Interviewer: The target is the CoA carboxyltransferase C-terminal domain of the chloroplastic acetyl-coenzyme A carboxylase carboxyl transferase subunit alpha from Pisum sativum.

Target sequence: EAKYQKALVELYTNLTPIQRVTVARHPNRPTFLDHMYNMTEKFVELHGDREGYDDPAIAAGLGSIDGKTYMFIGHQKGRDTKENIKRNFAMPTPHGYRKALRLMEYADHHGFPIVTFIDTPGAFADLKSEQLGQGEAIAHNLRSMFALKVPVISIVIGEGGSGGALAIGCANKLLMLENSVFFVAMPEACGAILWKSNKAAPKAAERLKITASALLDLEIADGIIPEPLAGAHTDPSWMSQQIKIAINEAMDE

Starting minibinder: EKKFEDMTPDEYQAVAMETLLILREIRQLKRQLRNNPGEDEEIRERKRRRGDELVPRILRLKGML

Predicted structure:
């Protein structure tokens, strides 16, 4: 009834930063490919880096929105534990970033606008050798994305973790879903390491500017795309439609 | 440079904010370069060079390099 709905509105408009992290990580939150299925007329997935590697943490392909062709590139989380392990929890290897860059350069050559979908916890817990290779791959992508001539729109659809998010996020416009978050280090890591408590993640999230509204206020994000009241997982088709509208509006600018 | 685990919360907050502001600057420069095709080529090249200088700082601040 109306009183129940009003209470829900108040609850979901006053979420704390750590509560927004929980919504951003919801197991049923639509993934990059869910959005491609819901909002493009024909999505043709492209694979591999021509070196025999096809990192499943990055998905990419060509798709059309209202007759216009885009290169879409995104971090791809799994829908269950088995798929997440296959996709390395959306934490790309250097091969994943090389795949992304090749496809961005292809799009730039052919004049296709690029839209990236960011949904990664980052490269936070890798071995030293992986970090060394990952750092160079991330730096290369940042430099190369700066030089792209076509329009580039990046959208944080879940969590945007660290350099892993930035490696496909150096865009002309950066948009964030209402409950999405961007962080330099995971709130849990900040709590455990900086506050010396495994229960301090809420305090860390409050202290750090990670929410879409906070980053919009700082002009680090250029816009917020609204979500259904209780989060994107409650109405995936509507969420994808709002993303489509936001892409069209960003392209007009 | 001080390791993440040796920082105070205030020190980390300052480093994280600097990283975010550098990201904002890179996006602003990239947008300026796209939106100002009639600008003096020397000015455009200086903006491009500034962008190239900022990328390593982002990665060093996060310990990625």
């Amino acid at each position: 009834e109306a009183k129940y709905q009003k209470a829900l509105v108040e609850l979901y408009t006053n979420l704390t930063p750590i509560q927004r992290v929980t919504v951003a990580r919801h197991p049923n939150r639509p993934t990059f490919l869910d959005h491609m299925y819901n909002m493009t007329e024909k999505f043709v997935e492209l694979h591999g880096d021509r070196e025999g590697y096809d990192d499943p943490a990055i998905a990419a392909g060509l798709g059309s929105i209202d007759g216009k062709t885009y290169m879409f590139i995104g971090h791809q989380k799994g829908r269950d534990t088995k798929e997440n392990i296959k996709r390395n929890f959306a934490m790309p290897t250097p091969h994943g970033y090389r795949k992304a860059l090749r496809l961005m350069e292809y799009a730039d050559h052919h004049g296709f606008p690029i839209v990236t979908f960011i949904d990664t916890p980052g490269a936070f817990a890798d071995l030293k050798s992986e970090q060394l290779g990952q750092g160079e791959a991330i730096a290369h992508n940042l430099r190369s994305m700066f030089a792209l001539k076509v329009p580039v729109i990046s959208i944080v659809i879940g969590e945007g973790g660290s350099g892993g998010a930035l490696a496909i996020g150096c865009a002309n416009k950066l948009l964030m879903l209402e409950n999405s978050v961007f962080f330099v280090a995971m709130p849990e890591a900040c709590g455990a390491i900086l506050w010396k408590s495994n229960k301090a993640a809420p305090k860390a999230a409050e202290r750090l500017k990670i929410t879409a509204s906070a980053l919009l206020d700082l002009e680090i994000a250029d816009g917020i795309i609204p979500e259904p009241l209780a989060g994107a997982h409650t109405d995936p088709s509507w969420m994808s439609q709002q993303i489509k509208i936001a892409i069209n509006e960003a392209m007009d600018e | 440079e001080k390791k993440f685990e040796d920082m105070t919360p205030d020190e980390y907050q300052a480093v994280a904010m600097e990283t975010l502001l550098i990201l904002r600057e890179i996006r602003q420069l990239k947008r300026q370069l796209r939106n100002n095709p009639g600008e003096d080529e020397e000015i455009r090249e200086r903006k491009r060079r500034r962008g190239d200088e900022l990328v390593p700082r982002i990665l060093r601040l996060k310990g990625m390099l």

Designer: All structures and outcomes here are computed predictions, plausible but unverified by measurement.

Interviewer: What do the binder changes p.Lys30Ser and p.Arg31Gln do in the first trial?

Designer: Lys30 hydrogen-bonds to the target backbone at Met145, Phe146 and Leu148, while Arg31 engages target Asn172 and Asp222. The pair is predicted to be neutral and is not kept. Ser30 only grazes Asn172 and Gln31 has no steady partner, but a new bond from binder Lys47 to Phe146 may compensate.

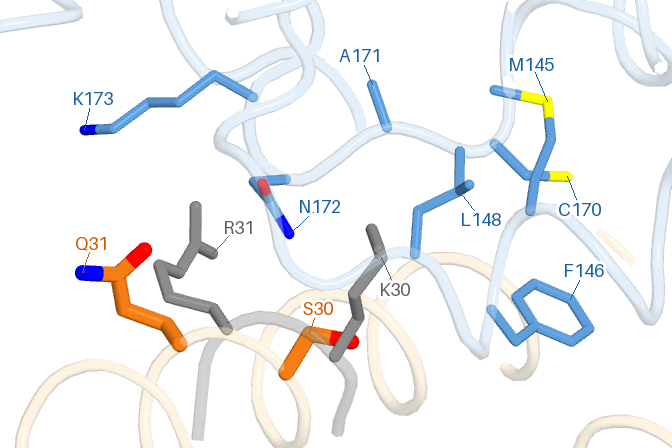
Changes p.Lys30Ser and p.Arg31Gln, with old side chains gray, new ones orange, and target residues including Phe146 and Asn172 blue. Dashes in these pictures mark polar contacts in a single prediction; the discussion ignores those that don't recur across predictions.

Interviewer: What about p.Tyr12His with p.Leu59Arg?

Designer: Tyr12 lies against target Ala185, Leu194 and Leu208, and Leu59 against Ile138, Ala139 and Leu142. This variant comes out behind in the prediction. It cannot be placed reliably, so contacts offer no explanation, though polar replacements may suit these greasy patches poorly.

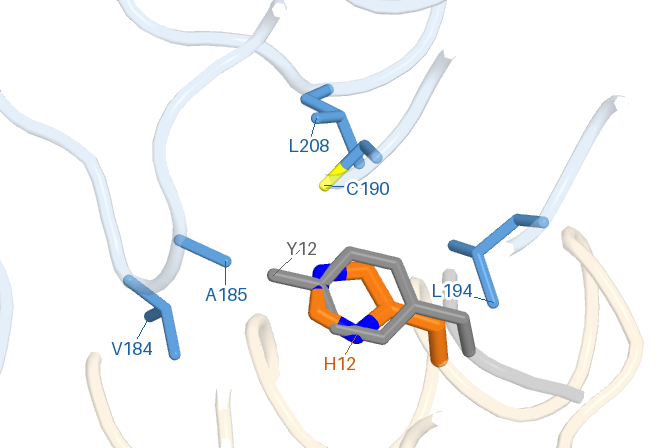
Change p.Tyr12His beside target Ala185, Leu194 and Leu208.

Interviewer: And p.Phe4Ala?

Designer: Phe4, in the binder's opening loop, touches target Ala185, Cys190, Ile193 and Leu194. The predicted effect is positive, making this the best design so far. Ala4 only brushes the target, while binder Pro9 reaches target Arg207 and binder Asp52 pairs with target Arg143. Removing the ring may let the helices settle better.

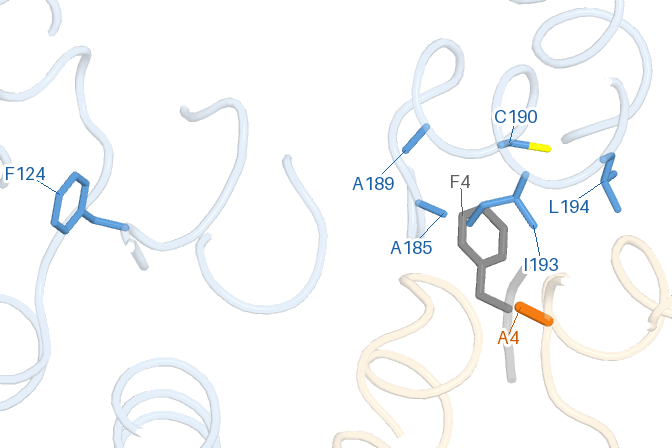
Change p.Phe4Ala near target Ile193 and Leu194.

Interviewer: How do p.Leu23Phe and p.Lys30Ile fare?

Designer: In the first helix, Leu23 meets target Leu166 and Phe182, and Lys30 bonds to the target's Met145 backbone. The variant is superior by the score, and both changes carry forward. The pose shifts: Phe23 also reaches target Gly169, Cys170, Leu174 and Ile220, and Ile30 rests against Met145, Phe146 and Cys170. The ring may fill this hydrophobic patch better, but neither change is isolated.

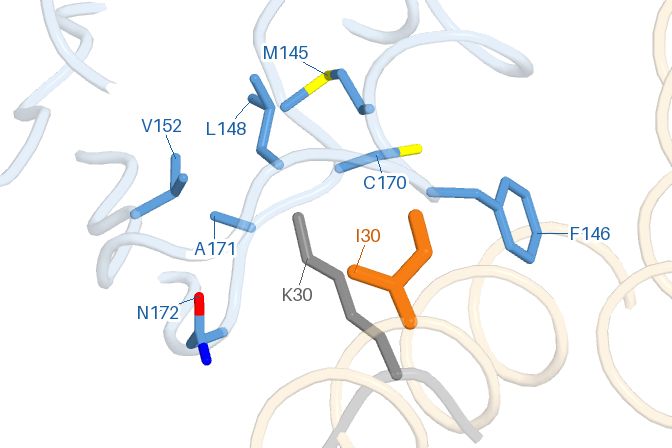
Change p.Lys30Ile with target Met145, Phe146 and Cys170.

Interviewer: What happens with p.Pro9Tyr and p.Leu65Met?

Designer: Pro9 touches target Leu194, Trp195 and Arg207, and the terminal Leu65 touches Val184 and Ala185. The pair is predicted to be deleterious. Tyr9 keeps its neighbours, but Met65 loses Ala185, and binder Asp10 loses its salt bridge to Arg207. Extra bulk may disturb the start of the first helix.

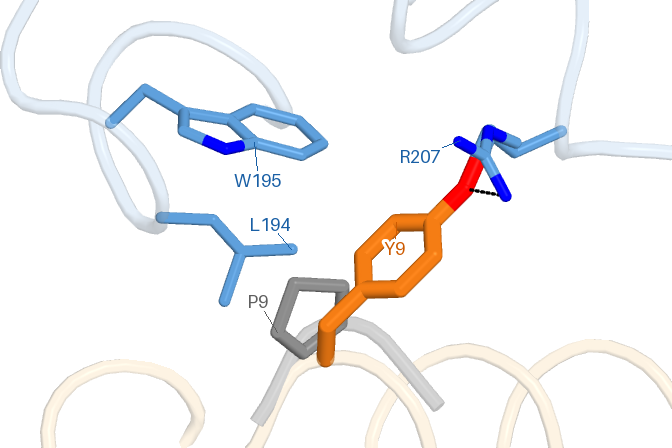
Change p.Pro9Tyr beside target Leu194, Trp195 and Arg207.

Interviewer: And p.Arg34Glu with p.Asp52Pro?

Designer: Arg34 hydrogen-bonds to target Asn172 and the backbone of Met145 and Leu148, while Asp52 skims target Arg143. The predicted effect is negative. Glu34 retains only Asn172, and Pro52 contacts target Arg143 and Phe146. Glutamate cannot donate hydrogen bonds to backbone carbonyls, and proline may strain the second helix, so either could be responsible.

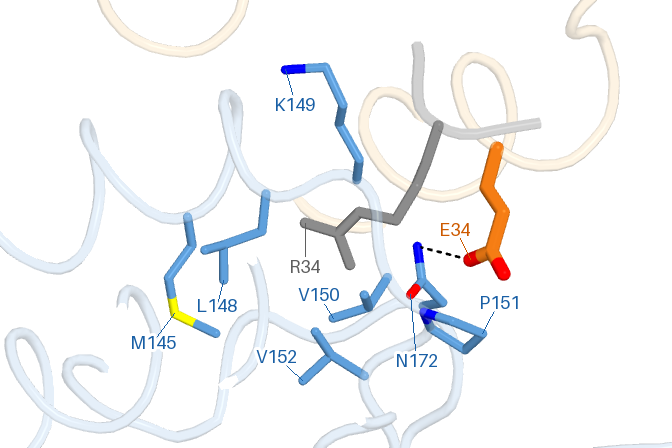
Change p.Arg34Glu near target Met145, Leu148 and Asn172.

Interviewer: What does p.Leu59Met do?

Designer: Leu59, in the second helix, now touches only target Ala139. The variant comes out level, so leucine stays. Met59 adds target Gly135 and Ile138, perhaps offset by looser packing at binder Arg34.

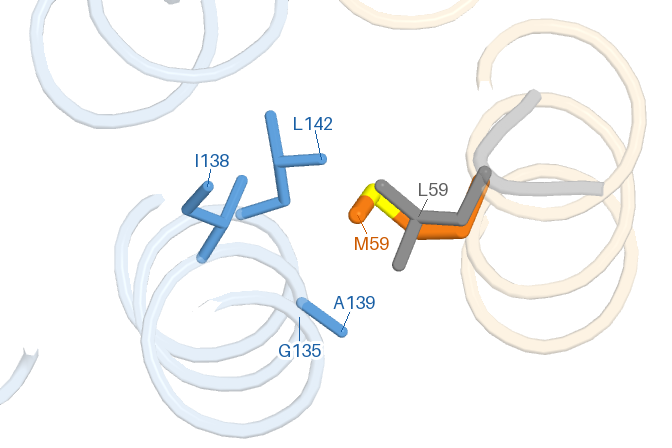
Change p.Leu59Met with target Gly135, Ile138 and Ala139.

Interviewer: And p.Asp52Arg?

Designer: Asp52 has only a glancing contact with target Arg143. Reversing its charge is predicted to be neutral, and the change is not kept. Arg52 finds no lasting partner, suggesting that this charge matters little here.

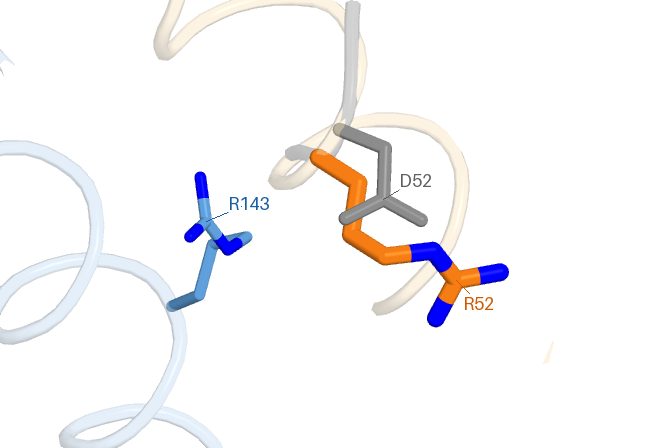
Change p.Asp52Arg near target Arg143.

Interviewer: How about p.Pro9Val with p.Tyr12Gln?

Designer: Pro9 sits against target Leu194, Trp195 and Arg207, and Tyr12 spans Ala185, Cys190, Leu194 and Leu208. The variant is inferior by the score. Val9 loses Arg207 and Gln12 keeps only Leu194. Lost aromatic packing is a plausible cause, although the changes are not separated.

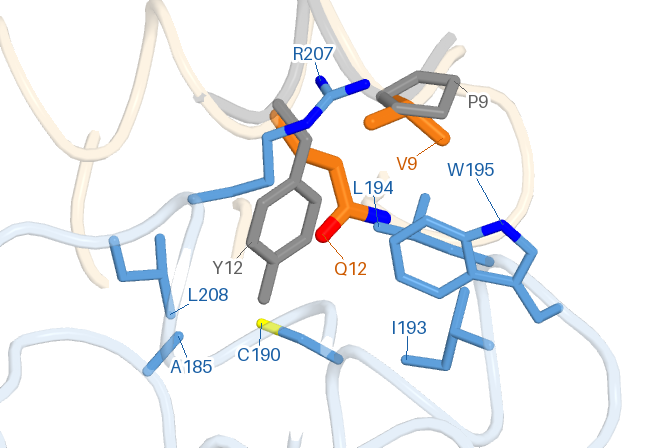
Changes p.Tyr12Gln and p.Pro9Val beside target Leu194, Trp195 and Leu208.

Interviewer: What of p.Leu20Met and p.Ile26Met?

Designer: Midway along the first helix, Leu20 contacts target Phe182, Val184 and Ile220, and Ile26 contacts Phe146. The prediction is essentially unchanged, and neither is kept. Met20 adds target Leu215 and Met26 adds Leu142 and Cys170, but binder Phe23 loses contacts, so packing may simply be redistributed.

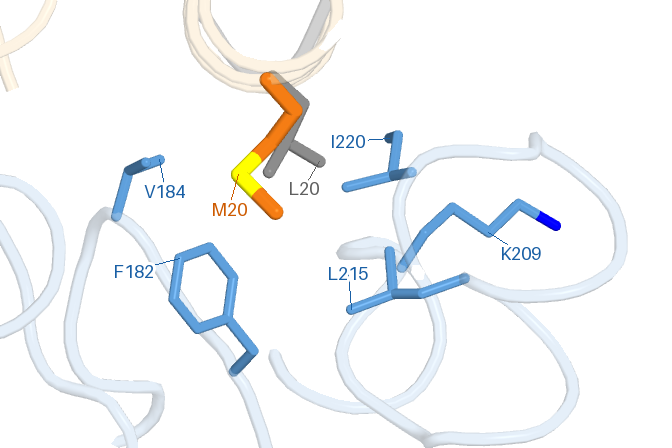
Change p.Leu20Met with target Phe182, Leu215 and Ile220.

Interviewer: And p.Lys62Leu with p.Leu65Phe?

Designer: Lys62 forms a salt bridge with target Asp126 and a hydrogen bond with Ser162, while Leu65 meets target Val184 and Ala185. This ties with the best design so far, which stays. Leu62 still touches Ser162 and Phe65 keeps the same partners, so those polar bonds seem dispensable.

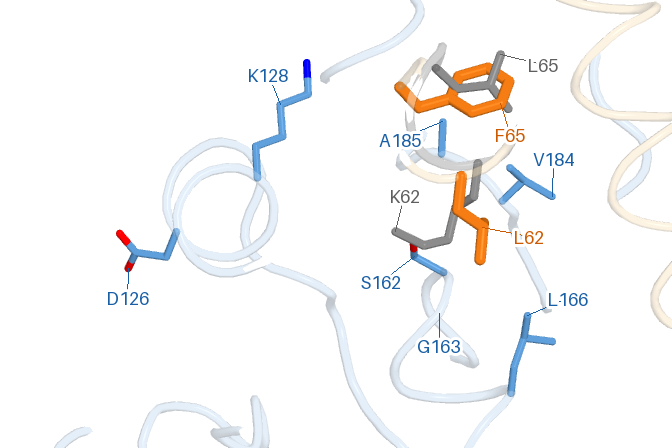
Changes p.Lys62Leu and p.Leu65Phe near target Asp126, Ser162 and Val184.

Interviewer: What follows from p.Leu20Tyr and p.Arg34Lys?

Designer: Leu20 lies against target Phe182, Val184 and Ile220, and Arg34 bonds to Met145, Leu148 and Asn172. The predicted effect is neutral, so neither carries forward. Tyr20 gains bonds to the target backbone at Phe182 and Lys209, and Lys34 bonds to Val150 and Asn172. The new bonds may only repay the cost of burying polar groups.

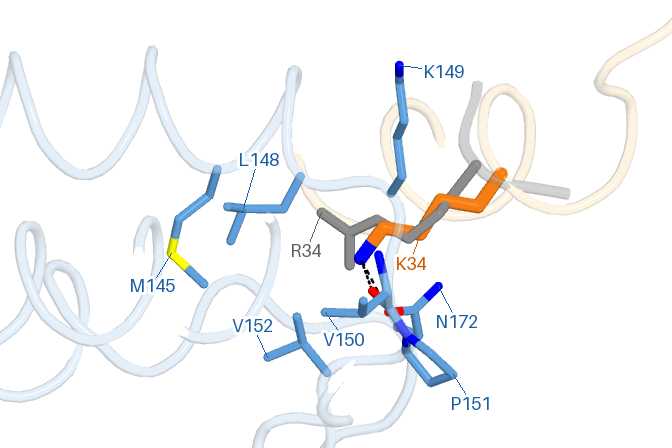
Change p.Arg34Lys beside target Leu148, Val150 and Asn172.

Interviewer: And p.Arg27Glu with p.Arg34Phe?

Designer: Arg27 pairs with target Asp222 and bonds to the backbone of Ala171 and Ile220, while Arg34 holds the target backbone around Leu148. This comes out behind in the prediction. Glu27 makes only faint contact, and Phe34 lies along target Lys149 to Pro151 without hydrogen bonds. Losing donors and placing an acid near Asp222 could both hurt.

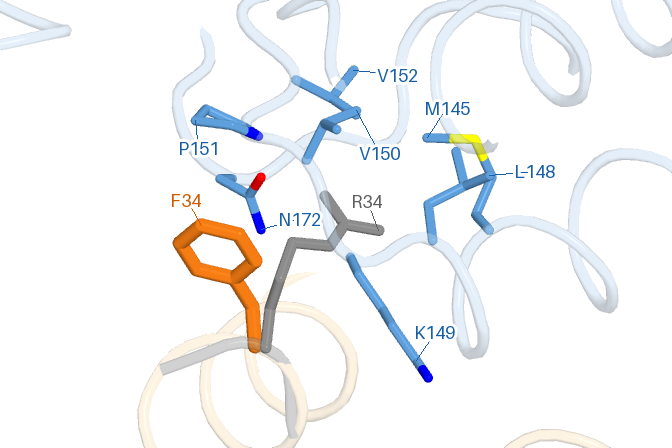
Change p.Arg34Phe with target Lys149, Pro151 and Asn172.

Interviewer: How does p.Arg24Lys fare?

Designer: Arg24 bonds to the backbone of target Leu218 and touches Glu219 and Ile220. The two designs are about equal by the score, and arginine stays. Lysine reproduces these contacts, so either long basic side chain seems to serve.

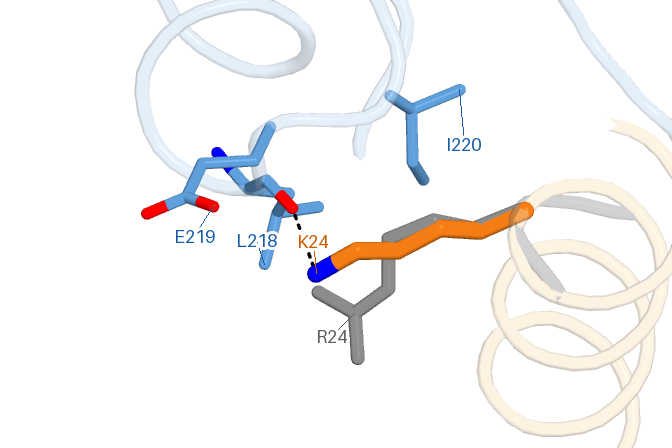
Change p.Arg24Lys near target Leu218, Glu219 and Ile220.

Interviewer: What about p.Arg27Val with p.Asp52Ile?

Designer: Arg27 links target Ala171, Ile220 and Asp222, whereas Asp52 hardly reaches target Arg143. The pair is predicted to be deleterious. Val27 touches only target Cys170, and Ile52 leans on Arg143. Losing the arginine's polar network is the likelier cause, though it is not isolated.

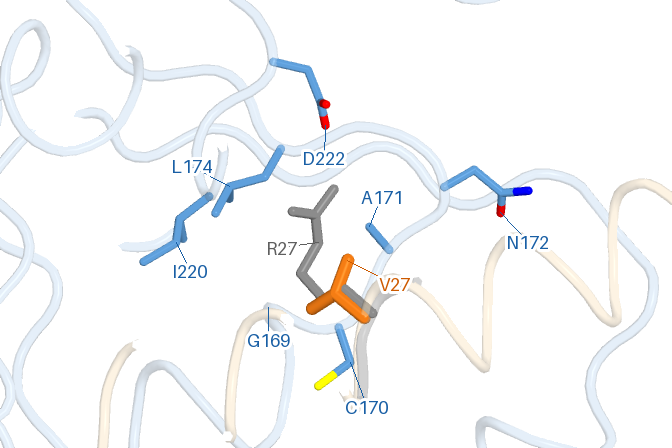
Change p.Arg27Val beside target Cys170, Ile220 and Asp222.

Interviewer: And p.Ile30Lys with p.Leu59Met?

Designer: Ile30 contacts target Met145, Phe146 and Cys170, and Leu59 contacts Ala139. This comes out ahead in the prediction and becomes the best design so far. Lys30 again bonds to the target backbone at Met145, Phe146 and Leu148, and Met59 adds Gly135 and Ile138. Methionine alone is neutral, which points to the lysine or the combination. Its amine probably suits the free carbonyls where this target helix ends.

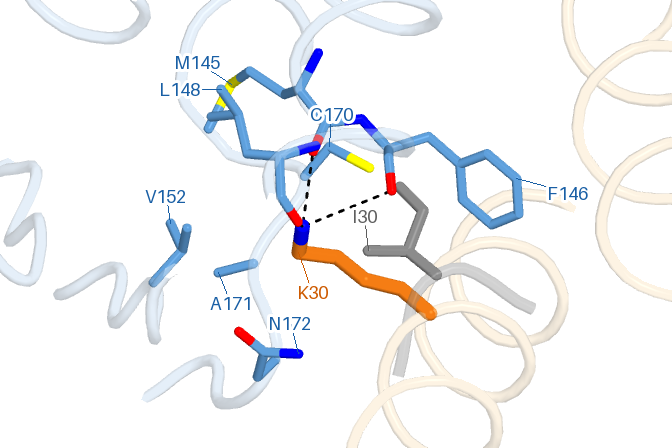
Change p.Ile30Lys with target Met145, Phe146 and Leu148.

Interviewer: What do p.Gln13Glu and p.Arg34Lys do?

Designer: Gln13 hydrogen-bonds to the backbone and side chain of target Arg207, and Arg34 now bonds to the target's Lys149 backbone. The predicted effect is strongly negative. Glu13 trades its bonds for a salt bridge to Arg207, and Lys34 merely grazes target Pro151. Lost backbone bonds may matter, but Lys34 is tolerated in an earlier setting, and the contacts do not fully explain so large a drop.

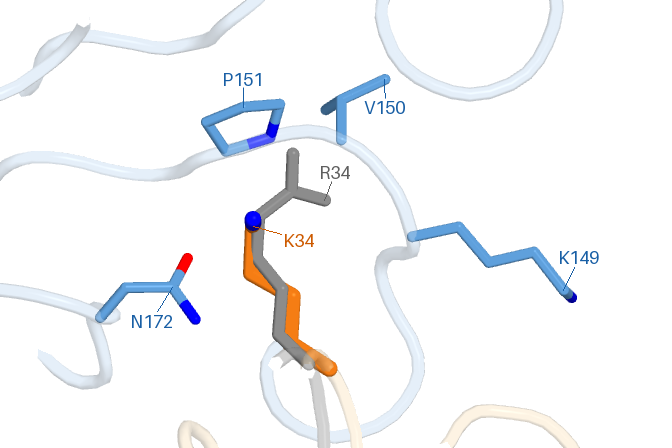
Change p.Arg34Lys near target Lys149 and Pro151.

Interviewer: And p.Thr19Ile?

Designer: Thr19, in the first helix, touches target Val184. The change is predicted to be neutral and is not kept. Ile19 meets the same residue, suggesting that the hydroxyl is unnecessary.

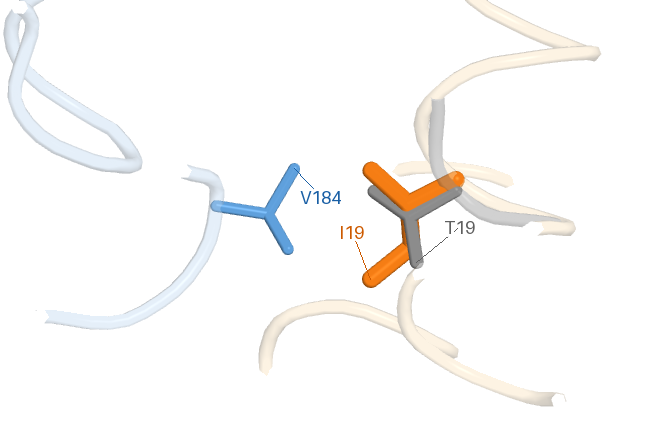
Change p.Thr19Ile beside target Val184.

Interviewer: Which design is best overall?

Designer: The one carrying p.Phe4Ala, p.Leu23Phe and p.Leu59Met, with Lys30 restored, which comes out far ahead of the start in the prediction.

Its sequence: EKKAEDMTPDEYQAVAMETLLIFREIRQLKRQLRNNPGEDEEIRERKRRRGDELVPRIMRLKGML

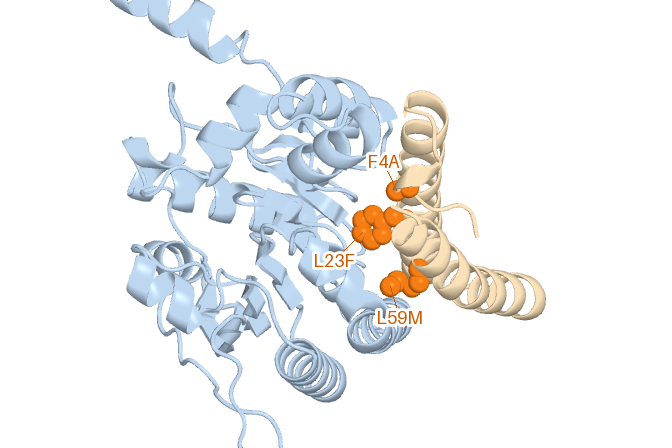
The final complex, with the target pale blue, the binder pale orange and side chains that differ from the start as orange spheres.

Interviewer: What does this target want from a binder?

Designer: The predictions favor a hydrophobic face on the first helix, with Pro9 and Tyr12 against target Leu194, and Leu20 and Phe23 around target Phe182. They prefer alanine to phenylalanine at binder position 4, and accept leucine or methionine at 59, facing target Ala139.

Around that face they favor hydrogen-bond donors that reach the target backbone: Gln13 at target Arg207, Arg27 at Ala171 and Ile220 beside the acidic Asp222, and Lys30 and Arg34 along target Met145 to Lys149. Position 30 tolerates other residues in some combinations, and binder positions 19, 20, 24, 26 and 62 also have latitude.

On the evidence of paired changes, the predictions favor avoiding histidine or glutamine at binder position 12, replacement of Pro9 or Arg27, acids at 13 or 34, proline at 52 and arginine at 59.